A binder at this site on Paramecium maleylacetoacetate isomerase has a mixed chemical problem to solve. Aromatic and aliphatic side chains lie among lysines and an arginine, spread over loops and helices, so the binder must cover greasy surface while accommodating the charges beside it. The binder here is a nanobody. All structures and binding effects below are model predictions and should not be taken as experimental findings.

Target sequence: MSYTLYGFAMSSCTQRIRSILNYKKIPYTQVSVNFVKKEQLSEEYKKIHPRQIIPALVTPEGHSLIESVAIAEYLEEVHPEKPILPKNKIQRAQVRAIAEYINSSIQPFQHLGIQQYINSHSEKQLEWKDQWTHWNMLGISNLEKSISRTRGRFSVGDQLTLADILIYCQVDSAQTRFGLDFGQYHNIMNIYYNVNNIKEIEQSRGIYQKDFPK

Starting nanobody: QVQLQESGGGLVQPGGSLRLSCAASGRTYSDSAMGWFRQAPGKGREFVASIWIATGGTDYTDSVKGRFTISRDNAKNTMYLQMNNLKPEDTATYYCARIDLVPFFSDIGLLEHWGQGTQVTVSS

Predicted starting complex, target first:
């Protein structure tokens, strides 16, 4: 049996896992979870993801895995071919720092629930686009500075890593769905284009998936 | 601010037809779907049909396939549900919804807008 990826074409976190699976050439089936149809609320899906969000990855043995970076670490451990973490321990720490920064210091502040909570306690209403743009631009600005010290062809050295996959998915989603312009961030964009030249990762973009809204 | 106004509900005999309309006002957004949901007495609100604003792609719950058709007039910003061969089990309050897919890095967020509902009763 193969892996089953529960997700959606427009989900950036699903794209992270799809990219890793494609890059490592791991066989999998994609199952679309359509939020407009409320499929995430089904009793069947609740057994797969207790918080009823995406992505989730079901192993061939039937174990449901959640949280995209945790899933990525699992896939690296179980499928060590075409590694996404370097062997050098300092470089591994640098890769994980970039991934954690995106996942812990940018992404949580973009959650729609944050805007809704603030607005229920404030007379001045925060626009979700302003919130999302602010934290994305601030985060990319800080990453630009950090990776200038570690990068080679990719964000840490000359080999593709988990950090590059997260950067790629973040930039790809922001540009294609929301028209944000990161052109001033030369290191970030250079990495984006270098990652985009990897066929398996480019093919993992949401716009190429069968469940992308047509 | 998005506002949704349903119309077209009523009483109809089994096998009859009705056409629901949902007039939408406010800002349009390409990463959105519009749809119809229904709630029968004693039941939860269930999905009926949806249409993507940008592409026109449609989807239906199994029990209405072949009988119901969702469509949208982009110029009028109005969505329709043509309901043919109506059955007693289609009796419900029908709600128009617009569901915006809000950008998050790791997750799909939903910003939901709901109409007030229109009653459809199928009775002999």
């Amino acid at each position: 049996m193969s892996y089953t990826l529960y997700g959606f074409a427009m989900s950036s976190c699903t794209q992270r896992i799809r990219s890793i699976l494609n890059y490592k050439k791991i066989p999998y089936t994609q199952v679309s979870v359509n939020f407009v149809k409320k499929e995430q609320l089904s009793e069947e899906y609740k057994k797969i993801h207790p918080r009823q969000i995406i992505p989730a990855l079901v192993t061939p043995e039937g174990h449901s895995l959640i949280e995209s970076v945790a899933i990525a670490e699992y896939l690296e451990e179980v499928h060590p071919e075409k590694p996404i973490l370097p062997k050098n321990k300092i470089q591994r720490a640098q890769v994980r720092a970039i991934a954690e920064y995106i996942n812990s210091s940018i992404q949580p502040f973009q959650h729609l629930g944050i805007q809704q909570y603030i607005n229920s306690h404030s007379e001045k209403q925060l626009e979700w686009k302003d919130q999302w743009t602010h934290w994305n631009m601030l985060g990319i600005s800080n990453l630009e500075k950090s990776i200038s010290r570690t990068r080679g062809r990719f964000s840490v050295g000359d080999q593709l890593t988990l950090a590059d996959i997260l950067i790629y998915c973040q930039v790809d989603s922001a540009q294609t769905r929301f028209g944000l312009d990161f052109g001033q961030y030369h290191n970030i964009m250079n990495i984006y284009y270098n990652v985009n030249n990897i066929k398996e990762i480019e093919q993992s973009r949401g716009i190429y998936q069968k469940d992308f809204p047509k | 601010q998005v506002q949704l106004q349903e119309s077209g509900g009523g009483l109809v005999q089994p096998g009859g037809s009705l056409r629901l309309s949902c007039a939408a006002s406010g800002r349009t957004y390409s990463d959105s779907a519009m749809g119809w949901f229904r709630q029968a007495p004693g039941k939860g609100r269930e999905f009926v049909a949806s249409i993507w604003i940008a592409t026109g792609g449609t989807d239906y719950t199994d029990s209405v396939k072949g009988r119901f058709t969702i469509s949208r007039d982009n110029a009028k910003n109005t969505m329709y549900l043509q309901m043919n061969n109506l059955k007693p089990e289609d009796t419900a309050t029908y709600y128009c919804a617009r569901i915006d897919l809000v950008p998050f890095f790791s997750d799909i967020g939903l910003l939901e807008h709901w109409g007030q509902g229109t009653q459809v009763t199928v009775s002999s």

Residues are numbered sequentially along each chain, not by an antibody scheme. Every swap is in the nanobody, and each mutant is made from, and compared with, the best design so far.

## Mutant 1: P103→W

In the model, P103→W in CDR3 seems to hurt binding. The proline nestles against the target's W128, W132 and F178, whereas tryptophan only grazes W128, W132 and R177. The binder's F104 also loses target L112, although its W52 gains target F8 and its T55 gains target P213. Proline's compact ring and constrained backbone probably suit this aromatic patch, and the proline stays.

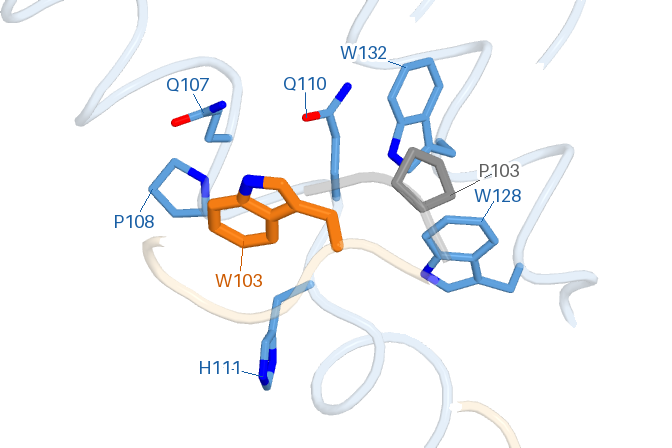
P103→W near target W128 and W132, with the old binder laid onto the new pose, the old side chain in gray, the new one in orange and target residues in blue. These views use one predicted model apiece and draw its polar contacts as dashes; a bond that most other predictions lack is treated as absent in the text.

## Mutant 2: L111→F

With L111→F in CDR3, the predicted grip on the target is looser. Leucine only brushes the target's L112 and W128. Phenylalanine settles against L112, and the binder's F105 picks up target H111, but the binder's F104 loses L112. The new ring may simply displace a neighbor from the same hydrophobic surface. Leucine is kept.

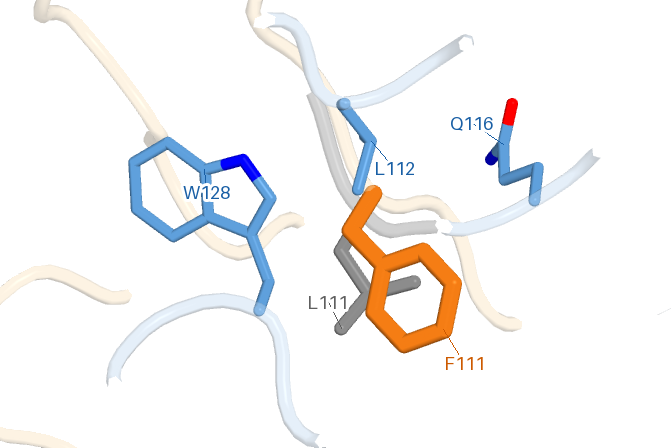
L111→F beside target L112, Q116 and W128.

## Mutant 3: R27→K

The prediction is that R27→K in CDR1 leaves binding about unchanged. Arginine sits at the fringe, just reaching the target's E127 and K129, and lysine makes no lasting contact. The swap preserves the charge and gives up little, which may explain the tie. It is not carried forward.

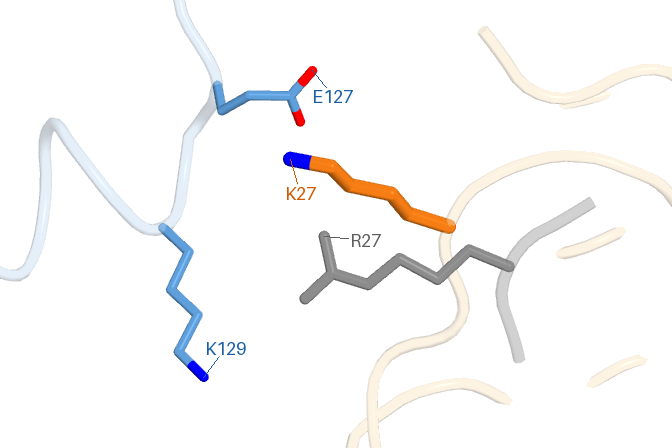
R27→K near target E127 and K129.

## Mutant 4: D107→M

The D107→M mutant, altered in CDR3, is predicted to bind far less tightly than the best design so far. The aspartate has only a glancing contact with target C13, yet with methionine the model cannot place the binder reliably. That contact does not explain so large a loss, though a small, charged group may matter here in a way a long, nonpolar one cannot match. Aspartate stays.

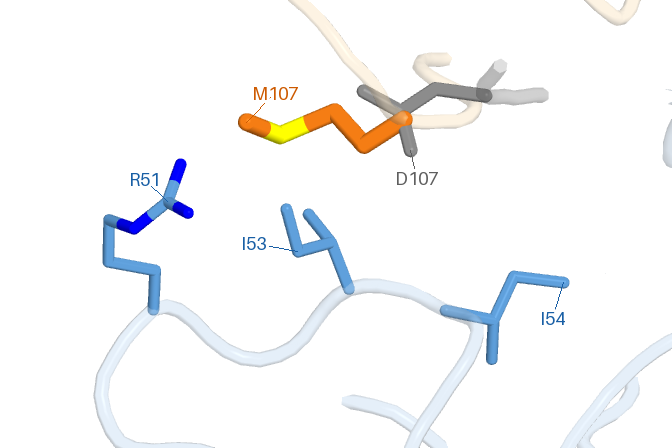
D107→M with target R51, I53 and I54.

## Mutant 5: I108→L

By the model's estimate, I108→L in CDR3 likely leaves complex formation unaffected. Isoleucine lies against the target's M10, S11 and F35, while leucine keeps F35 and trades the others for F8. The two isomers apparently cover this mostly nonpolar patch about equally well, and isoleucine remains.

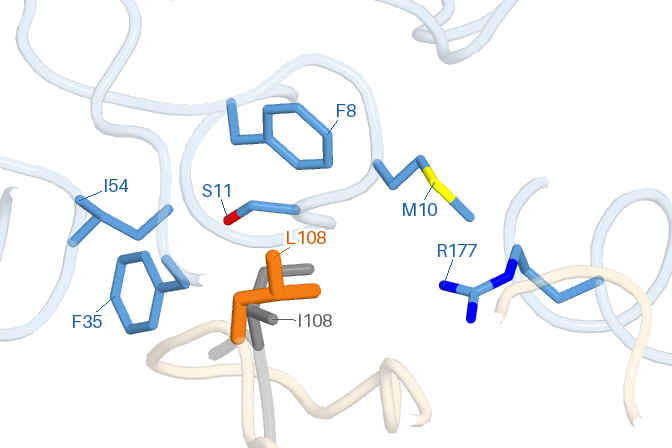
I108→L among target F8, M10, S11 and F35.

## Mutant 6: L101→W

Under L101→W in CDR3, predicted binding is worse. Leucine rests on target M10 while its backbone hydrogen-bonds to target R177. With tryptophan, no dependable binding arrangement emerges. Hydrophobicity alone is evidently not enough, and leucine's size and shape may help position that backbone bond. The swap is dropped.

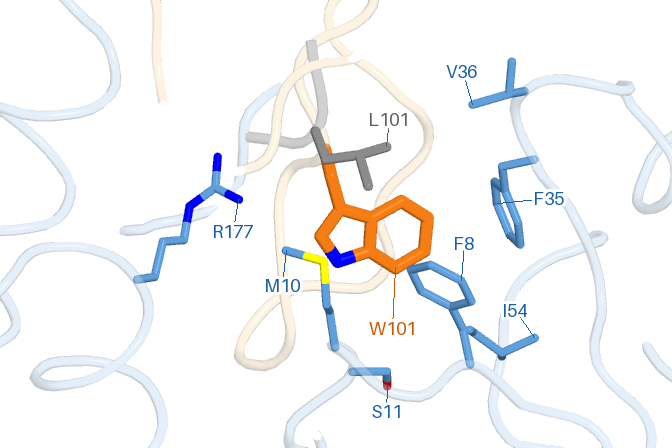
L101→W near target F8, M10 and R177.

## Mutant 7: P103→F

P103→F in CDR3 seems to weaken the modelled binding. Phenylalanine leaves the proline's target partners, W128, W132 and F178, and lands on F8 and S11 instead. The binder's I108 also shifts, losing target M10 and gaining I54. An aromatic ring might look like a natural match for an aromatic patch, but this one does not stay there. Proline is retained.

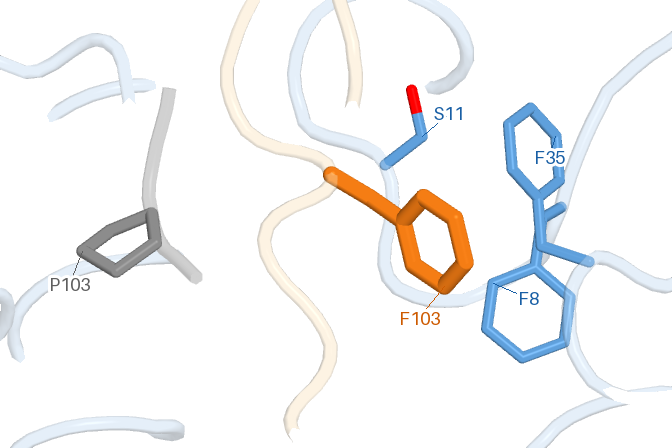
P103→F near target F8, S11 and F35, with the old binder laid onto the new pose.

## Mutant 8: P103→T

The computed grip of the P103→T mutant is looser than that of the best design so far. The proline's seat on target W128, W132 and F178 gives way to an uncertain placement of the binder. Threonine is small, so bulk cannot be the whole story at this position. All three replacements lack proline's backbone-closing ring, which suggests that loop shape matters. Proline again stays.

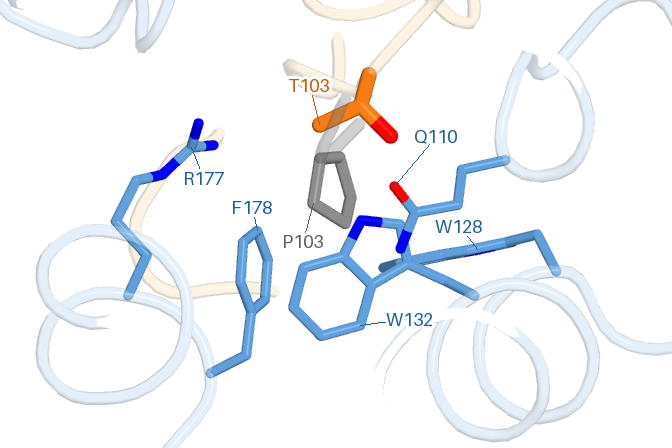
P103→T near target W128, W132 and F178, with the mutant laid onto the earlier design's pose.

## Mutant 9: W52→N

W52→N in CDR2 is expected to weaken binding. Tryptophan spans the target's V36 and P213, nonpolar residues from separate loops. With asparagine, the model finds no convincing fit. A short, polar amide probably cannot replace the broad face of the indole, so tryptophan is kept.

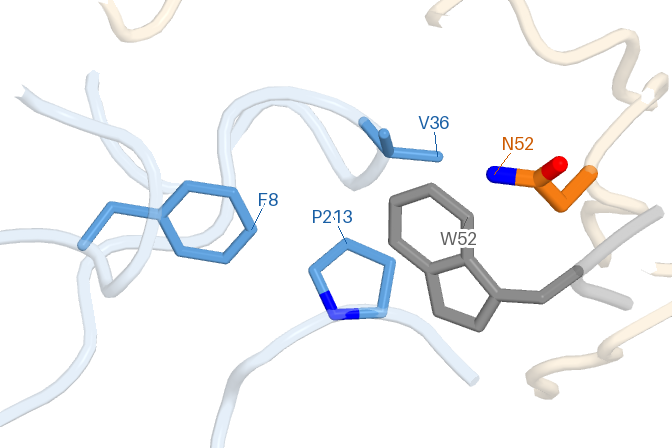
W52→N with target F8, V36 and P213.

## Mutant 10: E112→Q

The E112→Q mutant, changed in CDR3, binds less tightly in the prediction. Glutamate forms a salt bridge with target K38, and with glutamine the binder's position becomes uncertain. Because the two side chains are nearly the same shape, the lost negative charge is the likely cause. The swap is discarded.

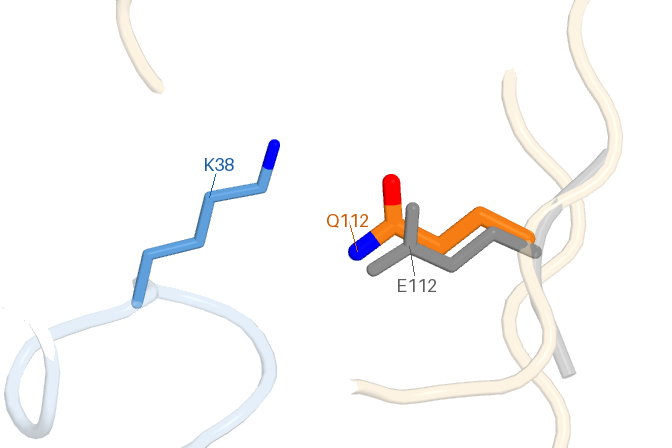
E112→Q beside target K38.

## Mutant 11: S50→Y

According to the model, S50→Y in CDR2 likely favors complex formation. Serine hardly reaches target V36. Tyrosine lies against V36 and K37 and hydrogen-bonds to target N34. It seems to fill unused space with suitable chemistry, offering a ring for the valine and the lysine's carbon chain, and a hydroxyl for the amide. This becomes the best design so far.

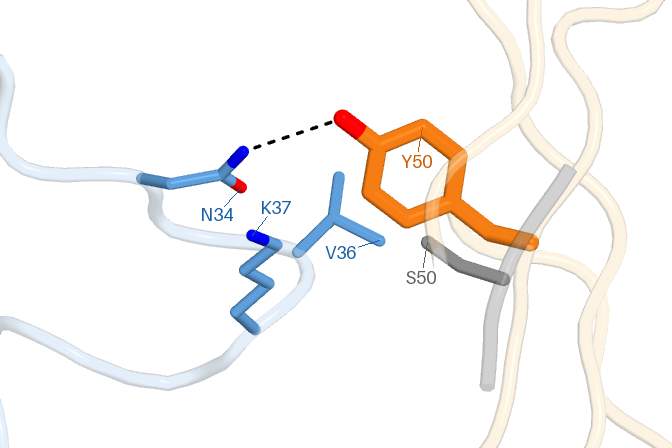
S50→Y against target N34, V36 and K37.

## Mutant 12: Y50→H

Under Y50→H at the same CDR2 position, modelled binding is worse. Histidine keeps target V36 but loses K37 and the hydrogen bond to N34, probably because it is too short. Elsewhere, the binder's Y29 and D31 gain contact with target R177 and its D107 with target I53, while its I108 loses target M10. Those gains apparently do not compensate, and tyrosine stays.

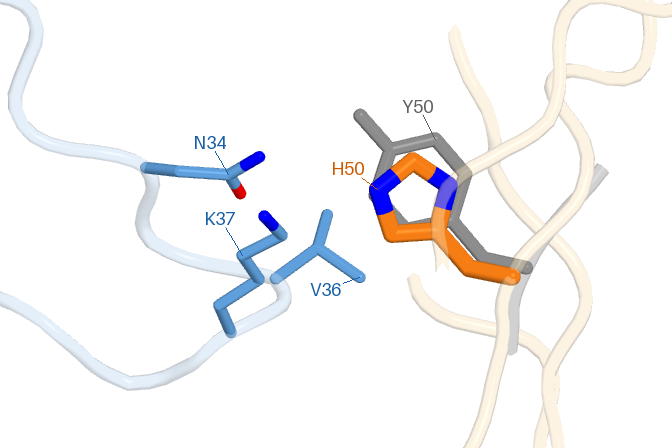
Y50→H beside target N34, V36 and K37.

## Mutant 13: F105→L

F105→L in CDR3 seems not to matter for predicted binding. Phenylalanine leans on target H111, whereas leucine meets target Q107, and the binder's D107 gains target I53. One contact appears to substitute for another, so an aromatic ring may be optional here. The design keeps phenylalanine.

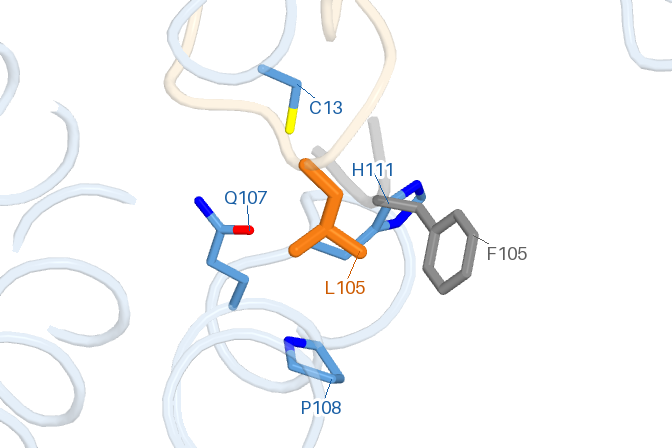
F105→L near target Q107 and H111, with the old binder laid onto the new pose.

## Mutant 14: L101→R

With L101→R in CDR3, the expected grip is far looser. Leucine now touches both F8 and M10 of the target and keeps its backbone bond to R177. With arginine, the model settles on no reliable complex. Like tryptophan, it probably misfits a spot suited to leucine, and it also brings positive charge into nonpolar surroundings near target R177. Leucine remains.

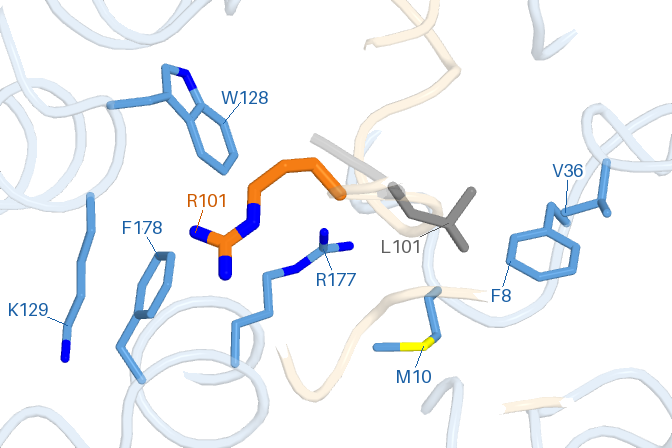
L101→R among target F8, M10 and R177.

## Mutant 15: L101→E and S106→N

Together, L101→E and S106→N in CDR3 are predicted to weaken binding greatly. Beforehand, leucine engages target F8, M10 and R177, and serine sits against target I53. Afterward, the binder has no trustworthy placement. Burying a carboxylate on nonpolar surface would be costly, which fits the other results at position 101, but the two swaps cannot be judged separately. Neither is kept.

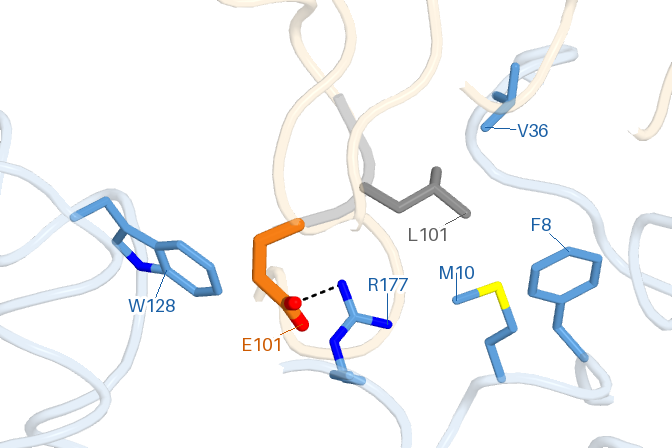
L101→E with target F8, M10 and R177.

## Mutant 16: T55→F and L110→T

The mutant with T55→F in CDR2 and L110→T in CDR3 is computed to bind more tightly than the best design so far. Phenylalanine keeps the threonine's contact with target K214 but gives up its hydrogen bond to that residue's backbone. At position 110, threonine keeps the leucine's contact with target F35 and loses K38.

These contacts do not account for the gain. The ring may cover the lysine's carbon chain better, or a smaller, polar residue may suit the surroundings of K38, but neither swap is tested alone. Both are carried forward.

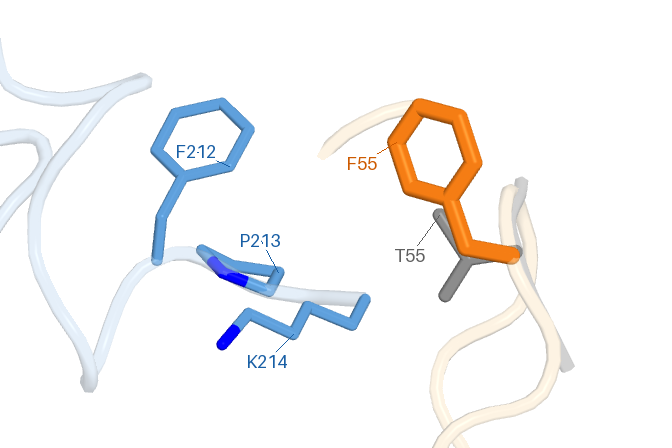
T55→F beside target F212, P213 and K214.

## Mutant 17: F105→L

On this updated background, F105→L in CDR3 likely leaves predicted complex formation unaffected. Leucine retains the phenylalanine's contact with target H111, adds target I53, and forms a backbone hydrogen bond to H111. Extra contacts need not mean tighter binding, and either hydrophobic residue seems to serve. Phenylalanine stays.

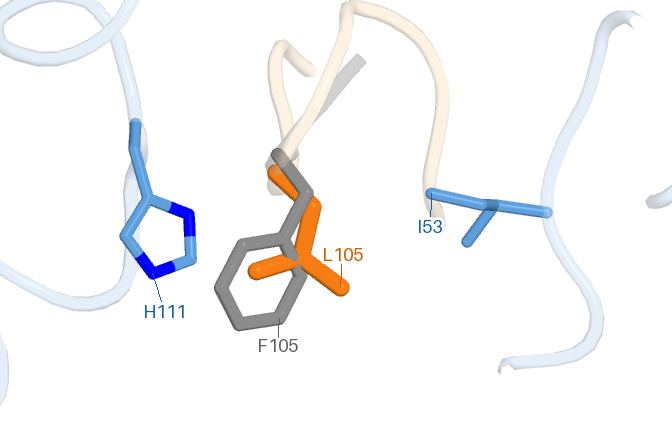
F105→L with target I53 and H111.

## Mutant 18: E112→D

Under E112→D in CDR3, predicted binding is better. Aspartate preserves the salt bridge to target K38, and the binder's T110 gains a hydrogen bond to the same lysine. Unlike glutamine, aspartate keeps the charge, and its shorter chain may hold K38 where the threonine can also reach it. The swap is kept.

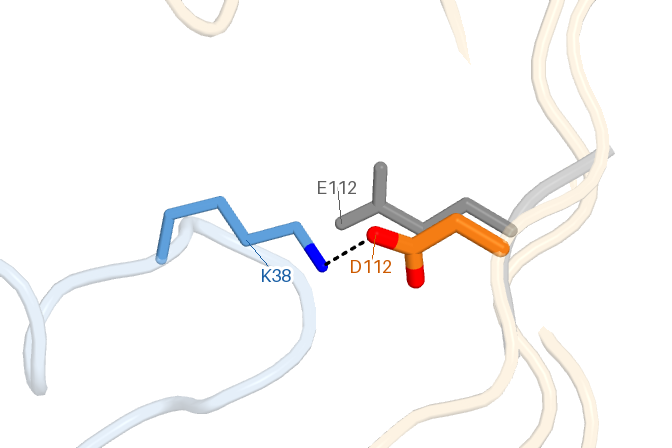
E112→D beside target K38.

## The resulting design

Mutant 18 is the best overall, carrying S50→Y, T55→F, L110→T and E112→D. It is predicted to bind far better than the starting nanobody, and its interface is modelled with confidence.

Final nanobody: QVQLQESGGGLVQPGGSLRLSCAASGRTYSDSAMGWFRQAPGKGREFVAYIWIAFGGTDYTDSVKGRFTISRDNAKNTMYLQMNNLKPEDTATYYCARIDLVPFFSDIGTLDHWGQGTQVTVSS

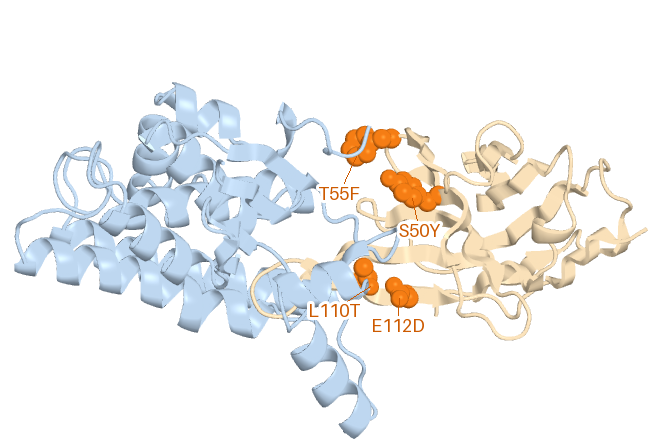
The whole final complex, with the target in pale blue, the binder in pale orange and the side chains that differ from the start as orange spheres.

## What this target wants

Along the target loop from N34 to K38, the predictions favor nonpolar cover combined with well-placed polar groups. The binder's Y50 reaches N34, V36 and K37, and its W52 bridges V36 and P213. Shorter residues fare worse at both positions. Target K38 is best met by an acid at binder position 112, preferably aspartate, supported by T110. The binder's F55 lies on target P213 and K214, though its benefit is seen only together with T110. Salt bridges from binder D59 to target K37 and from D31 to R177 are present but untested.

In CDR3, the predictions favor leucine at 101 against target F8 and M10, and proline at 103 against W128 and W132. They also favor keeping D107, which in the final model hydrogen-bonds to target S11 and S12 and to the backbone of S12 and C13, a possible reason why methionine fares so poorly. Some latitude exists at 108 (isoleucine or leucine), 105 (phenylalanine or leucine) and 27 (arginine or lysine).

The changes to avoid, on these predictions, are bulk or charge at 101, replacing the proline at 103, a larger aromatic residue at 111, and removing the negative charge at 107 or 112.